# Substitutions in a minibinder against a SpoIIAA-like protein

The target is a SpoIIAA-like protein from Alphaproteobacteria.

Target sequence: MFEILAESTPDILAIRISGKLDKSDYDRLHPWLDQRLHEQPRPAMLIVMEDFRGWDSLGAVVEDIKLDMAHHDDLRRIAMVGDQAWQKWMAMIAVPFVSAEIRYFDANEIDLARIWLRGSGNGNG

Starting binder: SLRKELKEARKEARKYLLEVLTTIAIAALFLKDADEKGDKKKEKKLFKFFLKILAEQGKDYHKADRRYRKIKKKVEKLEKKENQ

This is the structural model for those sequences.
């Protein structure tokens, strides 16, 4: 499941992903992200993973790759907040291939993630 | 021509980017499976395995990306001179 968080702003986008992502999640995520990036170039992004168990199908994985291909150079910072070891390891291997700074935060560190996302401008981190 | 070189360089860089992103997606599937089974030894082994593959793919990607960006800057300079 994909959910836009109430704290999402044009400069710092915020989403939650949970369970298994399917194609219908990406049908909503693709146009939402496209529009946000049209309105504000190079925002930061908070991605909260709550019981995130990956993708429900190969089709959903393909949609994720398409999203990443389209936007790999469009963000300034990405904070990934997760609760499982595989999520941290996935974040670590992605670092060299995205123009954004990527950091992984444990679920109990979400406030640190918010502070780090604000610090790129003139943050009091 | 320089514009033809730009088109070819962009295509090559995007080819390598697709390969990297595909490898990362595959790694996520294998790492998730190992993590769910509690197999920490396999999880660490898979991480090292995919890191090695991505290091090699990364060399090709970063080389192609740098070439693309260098040619892009040359084209942008040429286009500015043509517009003066």
């Amino acid at each position: 499941m994909f959910e836009i968080l109430a704290e999402s702003t044009p400069d710092i986008l915020a989403i939650r992903i949970s369970g298994k992502l399917d194609k219908s999640d990406y049908d909503r995520l693709h146009p939402w992200l496209d529009q946000r990036l049209h309105e504000q170039p190079r925002p930061a992004m908070l991605i909260v993973m709550e019981d995130f168990r990956g993708w429900d199908s190969l089709g959903a994985v393909v949609e994720d790759i398409k999203l990443d291909m389209a936007h790999h150079d469009d963000l300034r910072r990405i904070a990934m907040v997760g609760d499982q070891a595989w999520q941290k390891w996935m974040a670590m291997i992605a670092v060299p291939f995205v123009s954004a700074e990527i950091r992984y935060f444990d679920a109990n560190e979400i406030d640190l993630a918010r502070i780090w996302l604000r610090g790129s401008g003139n943050g009091n981190g | 021509s320089l514009r033809k070189e730009l088109k070819e360089a962009r295509k090559e860089a995007r080819k390598y980017l697709l390969e990297v992103l595909t490898t990362i997606a595959i790694a996520a599937l294998f790492l998730k499976d190992a993590d769910e089974k509690g197999d920490k030894k396999k999880e660490k082994k898979l991480f090292k395995f995919f890191l090695k593959i991505l290091a090699e793919q990364g060399k090709d990607y970063h080389k192609a990306d740098r070439r693309y960006r260098k040619i892009k800057k040359k084209v942008e300079k040429l286009e500015k001179k043509e517009n003066q």

All structures and binding changes described here are computed predictions, not laboratory measurements.

## Round 1: A25→G, K32→V, D35→T

What do A25→G, K32→V and D35→T do in the binder's first helix?

Result: Predicted binding is essentially unchanged. G25 loses target I65, V32 keeps target R53 and W86 but loses G54, and T35 keeps target W86. These positions seem to tolerate some trimming. The parent sequence, meaning the best design so far, is replaced only by an improvement, so it remains the starting binder.

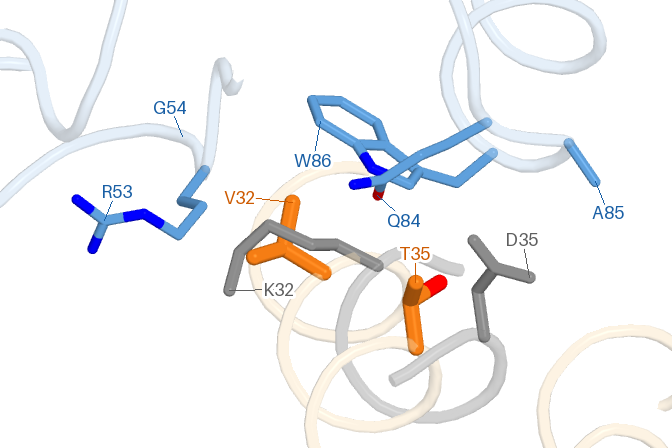
K32→V and D35→T near target R53, G54 and W86, with old side chains gray, new ones orange and target residues blue. Each close-up shows one of several predicted models, with close polar atoms joined by dashes; the description keeps to bonds found in a majority of the models.

## Round 2: A28→E, L29→V

How does the first helix take A28→E and L29→V?

Result: The predicted loss is large, and the binder cannot be placed reliably. A28 rests against target W55 and M90, while L29 only grazes the target. A charged glutamate plausibly suits that nonpolar spot poorly.

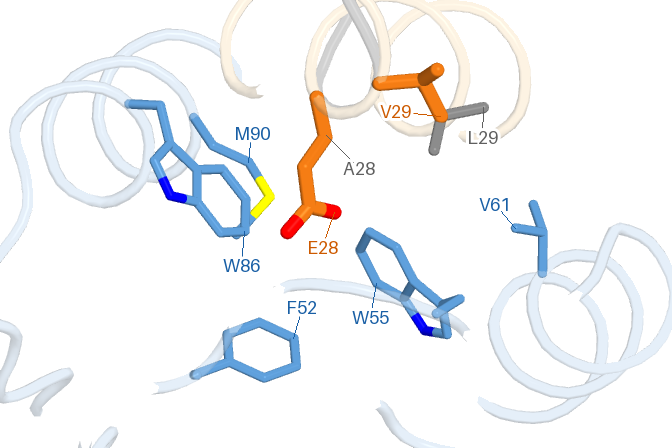
A28→E and L29→V, overlaid on the parent's pose, near target W55, V61 and M90.

## Round 3: A25→E, A27→G, L51→I

What follows from A25→E and A27→G in the first helix, with L51→I in the second?

Result: Predicted binding holds about steady. E25 trades target I65 for W55 and V61 but approaches the like charges of D64 and D68. G27 loses a faint touch on target I93, which I51 now packs against. These effects may cancel.

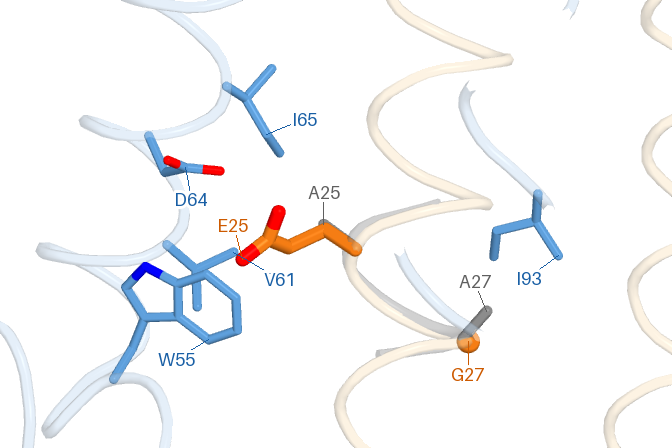
A25→E and A27→G near target W55, V61, D64, I65 and I93.

## Round 4: K32→R, F47→M, L54→Q

How does K32→R fare alongside the second-helix substitutions F47→M and L54→Q?

Result: The variant is predicted to bind worse. R32 hydrogen-bonds to the backbone of target R53 but nears the positive K20. M47 keeps target W89 while losing M92 and I93. Q54 adds a hydrogen bond to target I93's backbone, yet puts a polar group against I93 and F97. The new bonds apparently do not offset these costs.

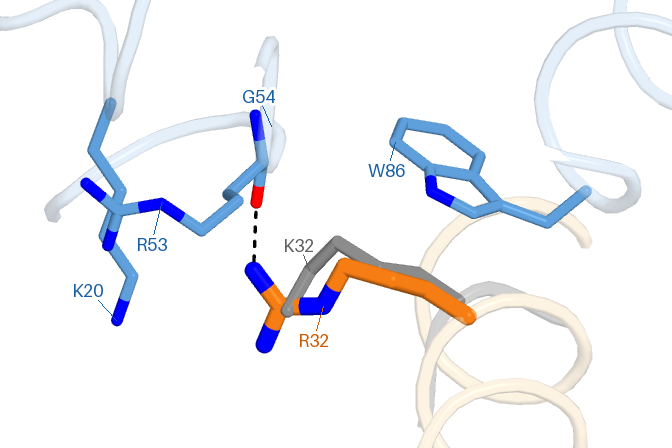
K32→R near target K20, R53, G54 and W86.

## Round 5: R14→L, L17→K, D35→F

What happens with R14→L, L17→K and D35→F along the first helix?

Result: The modelled interface deteriorates sharply. L14 loses target M69. K17 keeps target M69 and H72, adding a hydrogen bond to H72, and F35 shifts from target A85 to Q84 while keeping W86. Weaker nonpolar cover of target M69 is one possible cause.

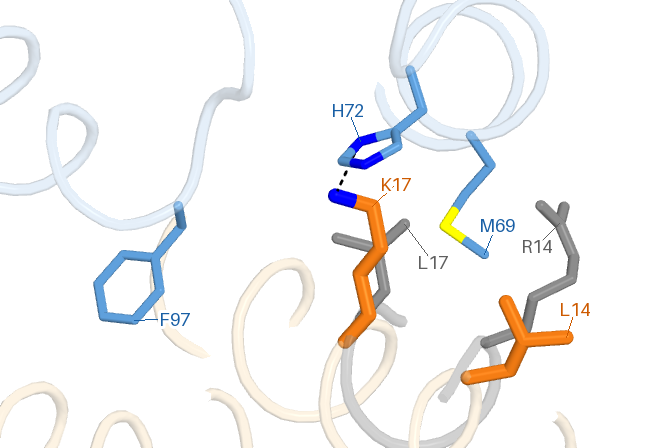
L17→K and R14→L near target M69, H72 and F97.

## Round 6: L17→I, G58→D

What is the effect of L17→I in the first helix and G58→D in the second?

Result: Predicted binding is greatly reduced, with no dependable pose. In the parent sequence, L17 lies against target M69 and H72, and G58 skims target F97. Isoleucine's different branching or a charge beside that aromatic ring could be responsible.

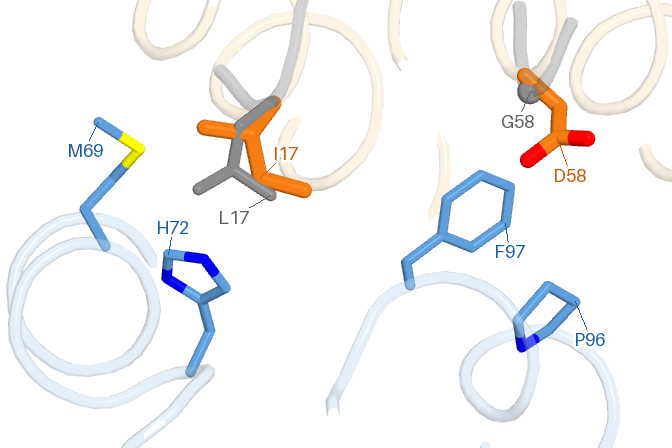
L17→I and G58→D near target M69, H72, P96 and F97.

## Round 7: L31→V, K32→A, H62→M

How do L31→V and K32→A combine with H62→M in the second helix?

Result: This is a predicted loss. V31 contacts target W86 in place of W89, and A32 keeps only target W86. M62 packs against target P96 and F97 but lacks histidine's hydrogen bond to the P96 backbone. Losing that bond or the reach to W89 may matter.

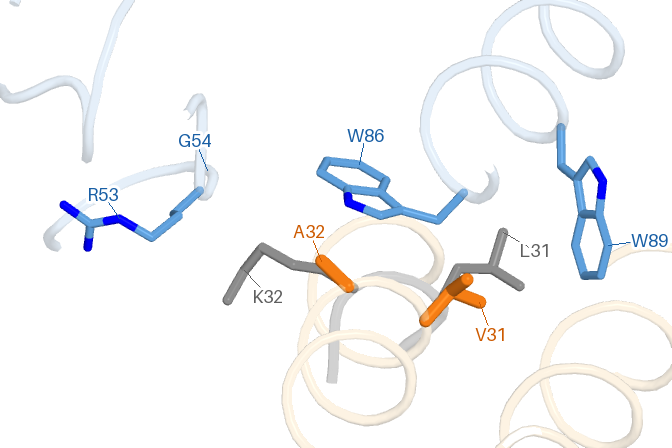
K32→A and L31→V near target R53, G54, W86 and W89.

## Round 8: L17→V, I24→R

What do L17→V and I24→R do in the first helix?

Result: They are predicted to destabilize the complex severely, leaving its arrangement uncertain. Besides shortening the side chain facing target M69 and H72, they put a long, charged residue where I24 meets the nonpolar target I93 and A94, probably a poor match.

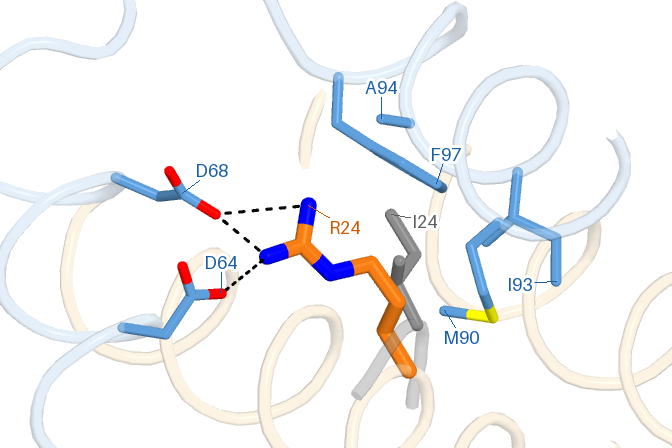
I24→R near target M90, I93, A94 and F97.

## Round 9: L18→Q, E43→D, H62→N

How does L18→Q in the first helix fare with E43→D and H62→N in the second?

Result: The variant is predicted to bind far worse. Q18 still meets target M69, though with a polar side chain. D43 loses target W89 and a hydrogen bond to W86's backbone, and N62 loses the bond to target P96. Both may be too short to reach.

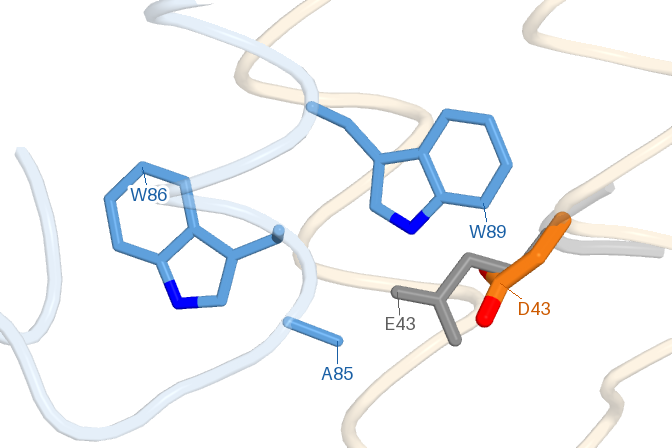
E43→D near target A85, W86 and W89.

## Round 10: Y61→V, R69→H

What follows from Y61→V and R69→H in the second helix?

Result: Predicted binding drops steeply, and no reliable pose emerges. The parent's Y61 packs against target F97, and its R69 forms a salt bridge with target D73. Valine lacks the ring and histidine is mostly uncharged, so both interactions are probably compromised.

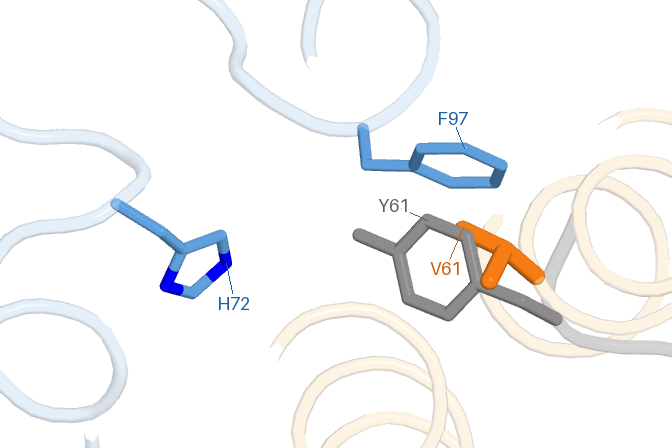
Y61→V, overlaid on the parent's pose, near target H72 and F97.

## Round 11: L17→V, K44→R

What happens when L17→V is paired with K44→R in the second helix?

Result: Predicted binding is reduced, although binder Y61 gains a hydrogen bond to target F97's backbone. V17 keeps target M69 but loses H72. Neither lysine nor arginine at 44 makes lasting contact, so the shorter valine is the likelier cause.

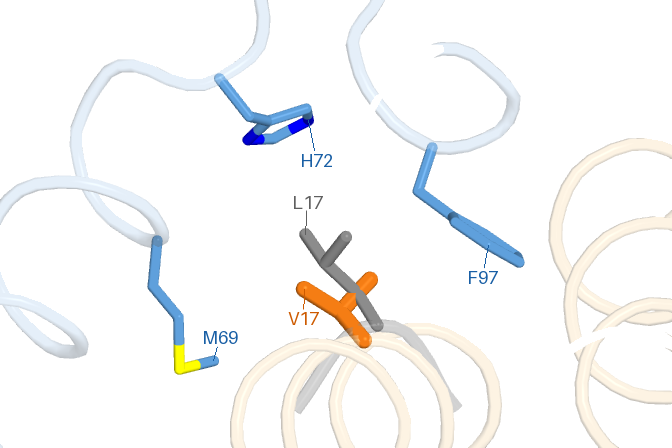
L17→V near target M69, H72 and F97.

## Round 12: K44→F, I71→V

How does the second helix take K44→F and I71→V?

Result: The modelled interface is about as good as before. F44 reaches target W89, which lysine does not, while position 71 stays out of contact. The added aromatic packing brings no evident benefit here.

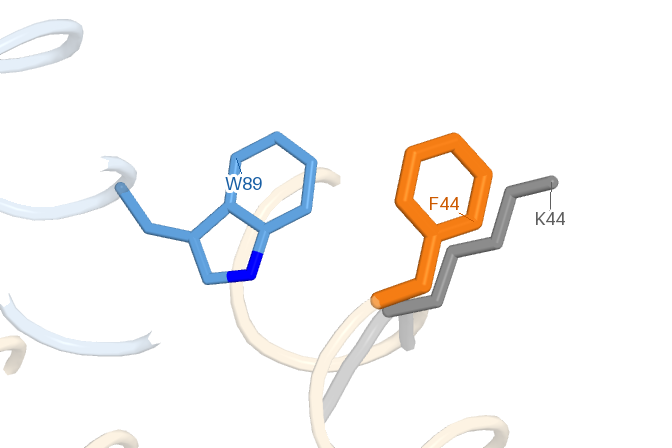
K44→F beside target W89.

## Round 13: I24→D, L31→Q

What is the effect of I24→D and L31→Q in the first helix?

Result: A large predicted loss follows, with the binder's position unresolved. The parent's I24 covers target I93 and A94, and L31 covers target W89. Polar replacements would be costly to bury against these nonpolar residues, a likely explanation.

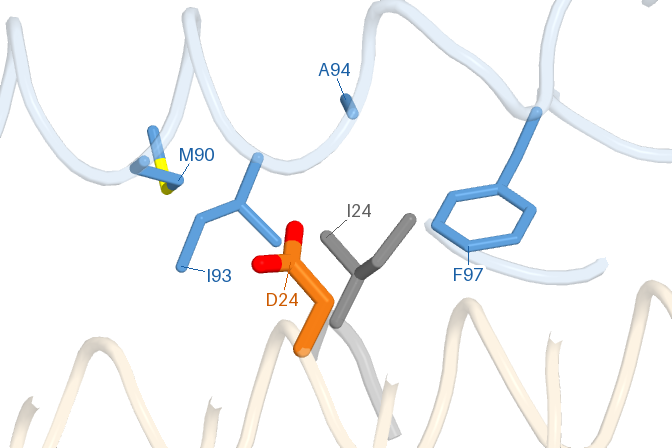
I24→D near target M90, I93, A94 and F97.

## Round 14: L31→I, K32→G

What do the neighboring substitutions L31→I and K32→G do?

Result: They are predicted to destabilize the complex. Like valine, I31 contacts target W86 instead of W89. G32 gives up target R53 and G54 and only brushes W86. Branching close to the backbone may suit position 31 poorly, though glycine could contribute.

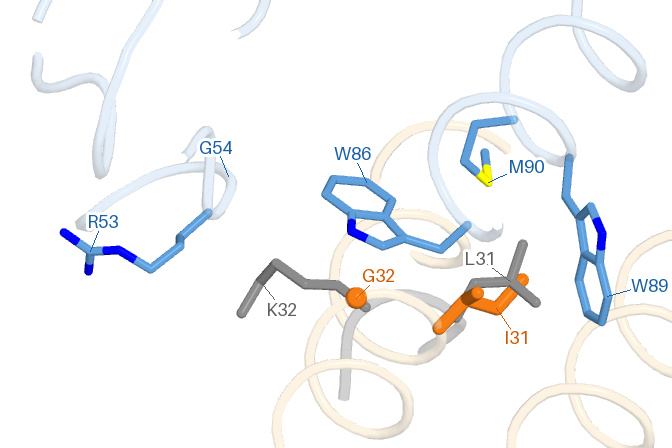
K32→G and L31→I near target R53, G54, W86 and W89.

## Round 15: L31→M, E43→A, K44→Y

How does L31→M fare with E43→A and K44→Y in the second helix?

Result: This is a predicted gain, and the variant becomes the parent sequence. M31 and A43 keep contact with target W89, and Y44 joins them. E43's hydrogen bond to target W86 proves dispensable here. A more nonpolar setting for W89 may help, but F44 also reaches it without a gain in round 12, so the ring cannot take sole credit.

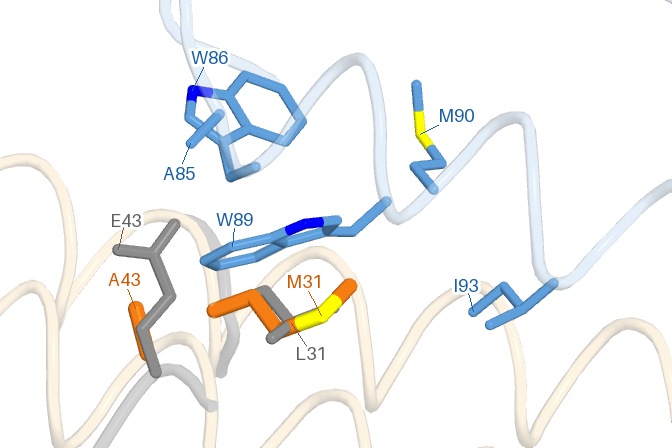
L31→M and E43→A near target W86, W89 and M90.

## Round 16: M31→F, L54→P, R69→L

What follows from M31→F, with L54→P and R69→L in the second helix?

Result: Predicted binding is much reduced. F31 adds target W86, M90 and I93 to its W89 contact, but binder Y44 loses W89. P54 keeps target F97 and loses I93, and L69 cannot form the salt bridge to target D73. Proline may also distort the helix.

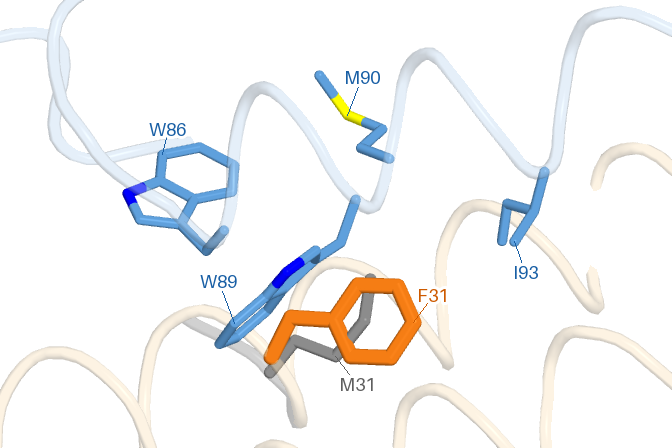
M31→F near target W86, W89, M90 and I93.

## Round 17: A28→G, K32→S

How does the first helix take A28→G and K32→S?

Result: The modelled interface improves, and both substitutions join the parent sequence. G28 only skims target W55, W86 and M90, and S32 keeps just target W86. Elsewhere, binder T22 gains target I65, M31 gains target M90, and E36 forms a salt bridge with target K20, while a few other contacts lapse. The smaller pair may let the helix settle more favorably, although shrinking position 32 does not help in rounds 7 and 14.

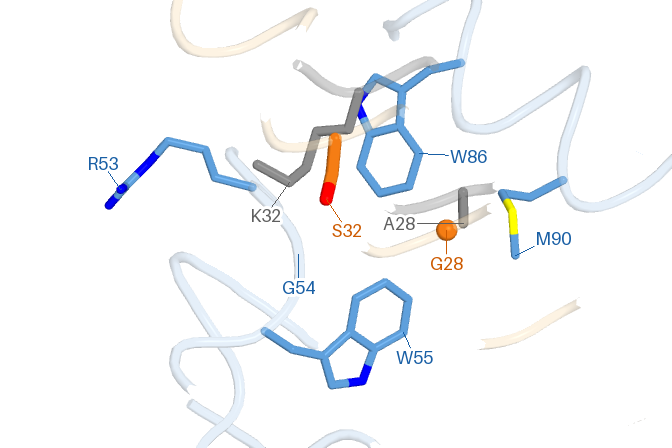
K32→S and A28→G near target R53, W55, W86 and M90.

## Round 18: G28→Y, S32→Y

What happens with G28→Y and S32→Y at those same positions?

Result: The variant is predicted to bind much worse. Y28 packs against target W55 and M90, and Y32 against target R53 and W86. However, binder T22 loses target I65, and E36 loses target K20 and R53. The bulky rings may push the helix out of place.

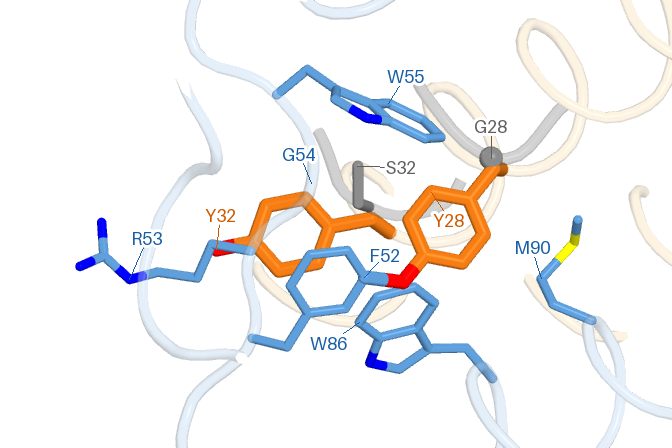
G28→Y and S32→Y near target R53, W55, W86 and M90.

## Round 19: T22→D, G28→W, L54→V

How do T22→D and G28→W in the first helix combine with L54→V in the second?

Result: The predicted loss is large. D22 scarcely reaches target I65, while V54 keeps target I93 and F97. W28 contacts target F52, W55, M80, W86, Q87 and M90, yet binder E36 loses its packing on target R53, and H62 its bond to target P96. Bulk at 28 may again displace the binder.

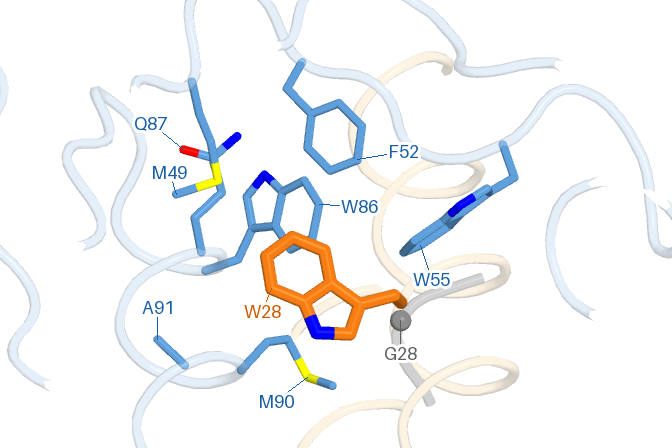
G28→W near target F52, W55, W86, Q87 and M90.

## The final design

The best design comes from round 17 and carries A28→G, L31→M, K32→S, E43→A and K44→Y. It has a confidently modelled interface and is predicted to bind far better than the starting binder.

Final binder: SLRKELKEARKEARKYLLEVLTTIAIAGLFMSDADEKGDKKKAYKLFKFFLKILAEQGKDYHKADRRYRKIKKKVEKLEKKENQ

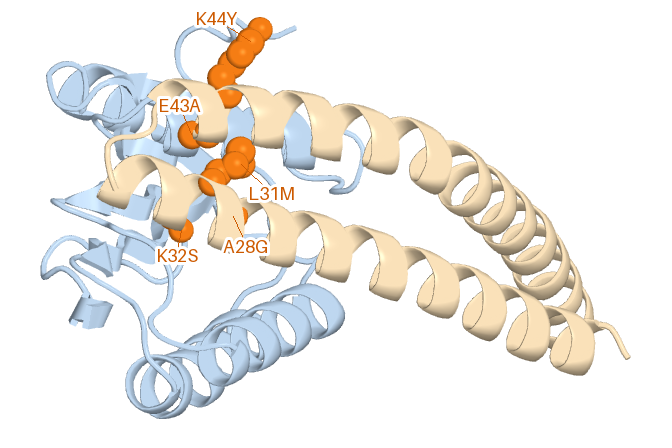
The final complex, with the target pale blue, the binder pale orange and side chains that differ from the start as orange spheres.

## What this target wants

The predictions favor nonpolar cover of the target's hydrophobic surface. Binder L17, L18 and L21 meet target M69, while I24, F47, L54 and Y61 cover target I93 and F97 between them. Around target W89, they favor flexible M31 with A43 and Y44. Near target W55, W86 and M90, they favor the small pair G28 and S32.

Polar contacts complete the modelled interface: binder R14 and H62 hydrogen-bond to the backbones of target M69 and P96, and E36 forms salt bridges with target K20 and R53.

Because every round combines substitutions, individual preferences remain inferences. The predictions argue against charge at binder position 24, bulk or charge at 28, valine or isoleucine at 31, and replacing L17, L54 or H62. Extra contacts alone do not ensure better predicted binding.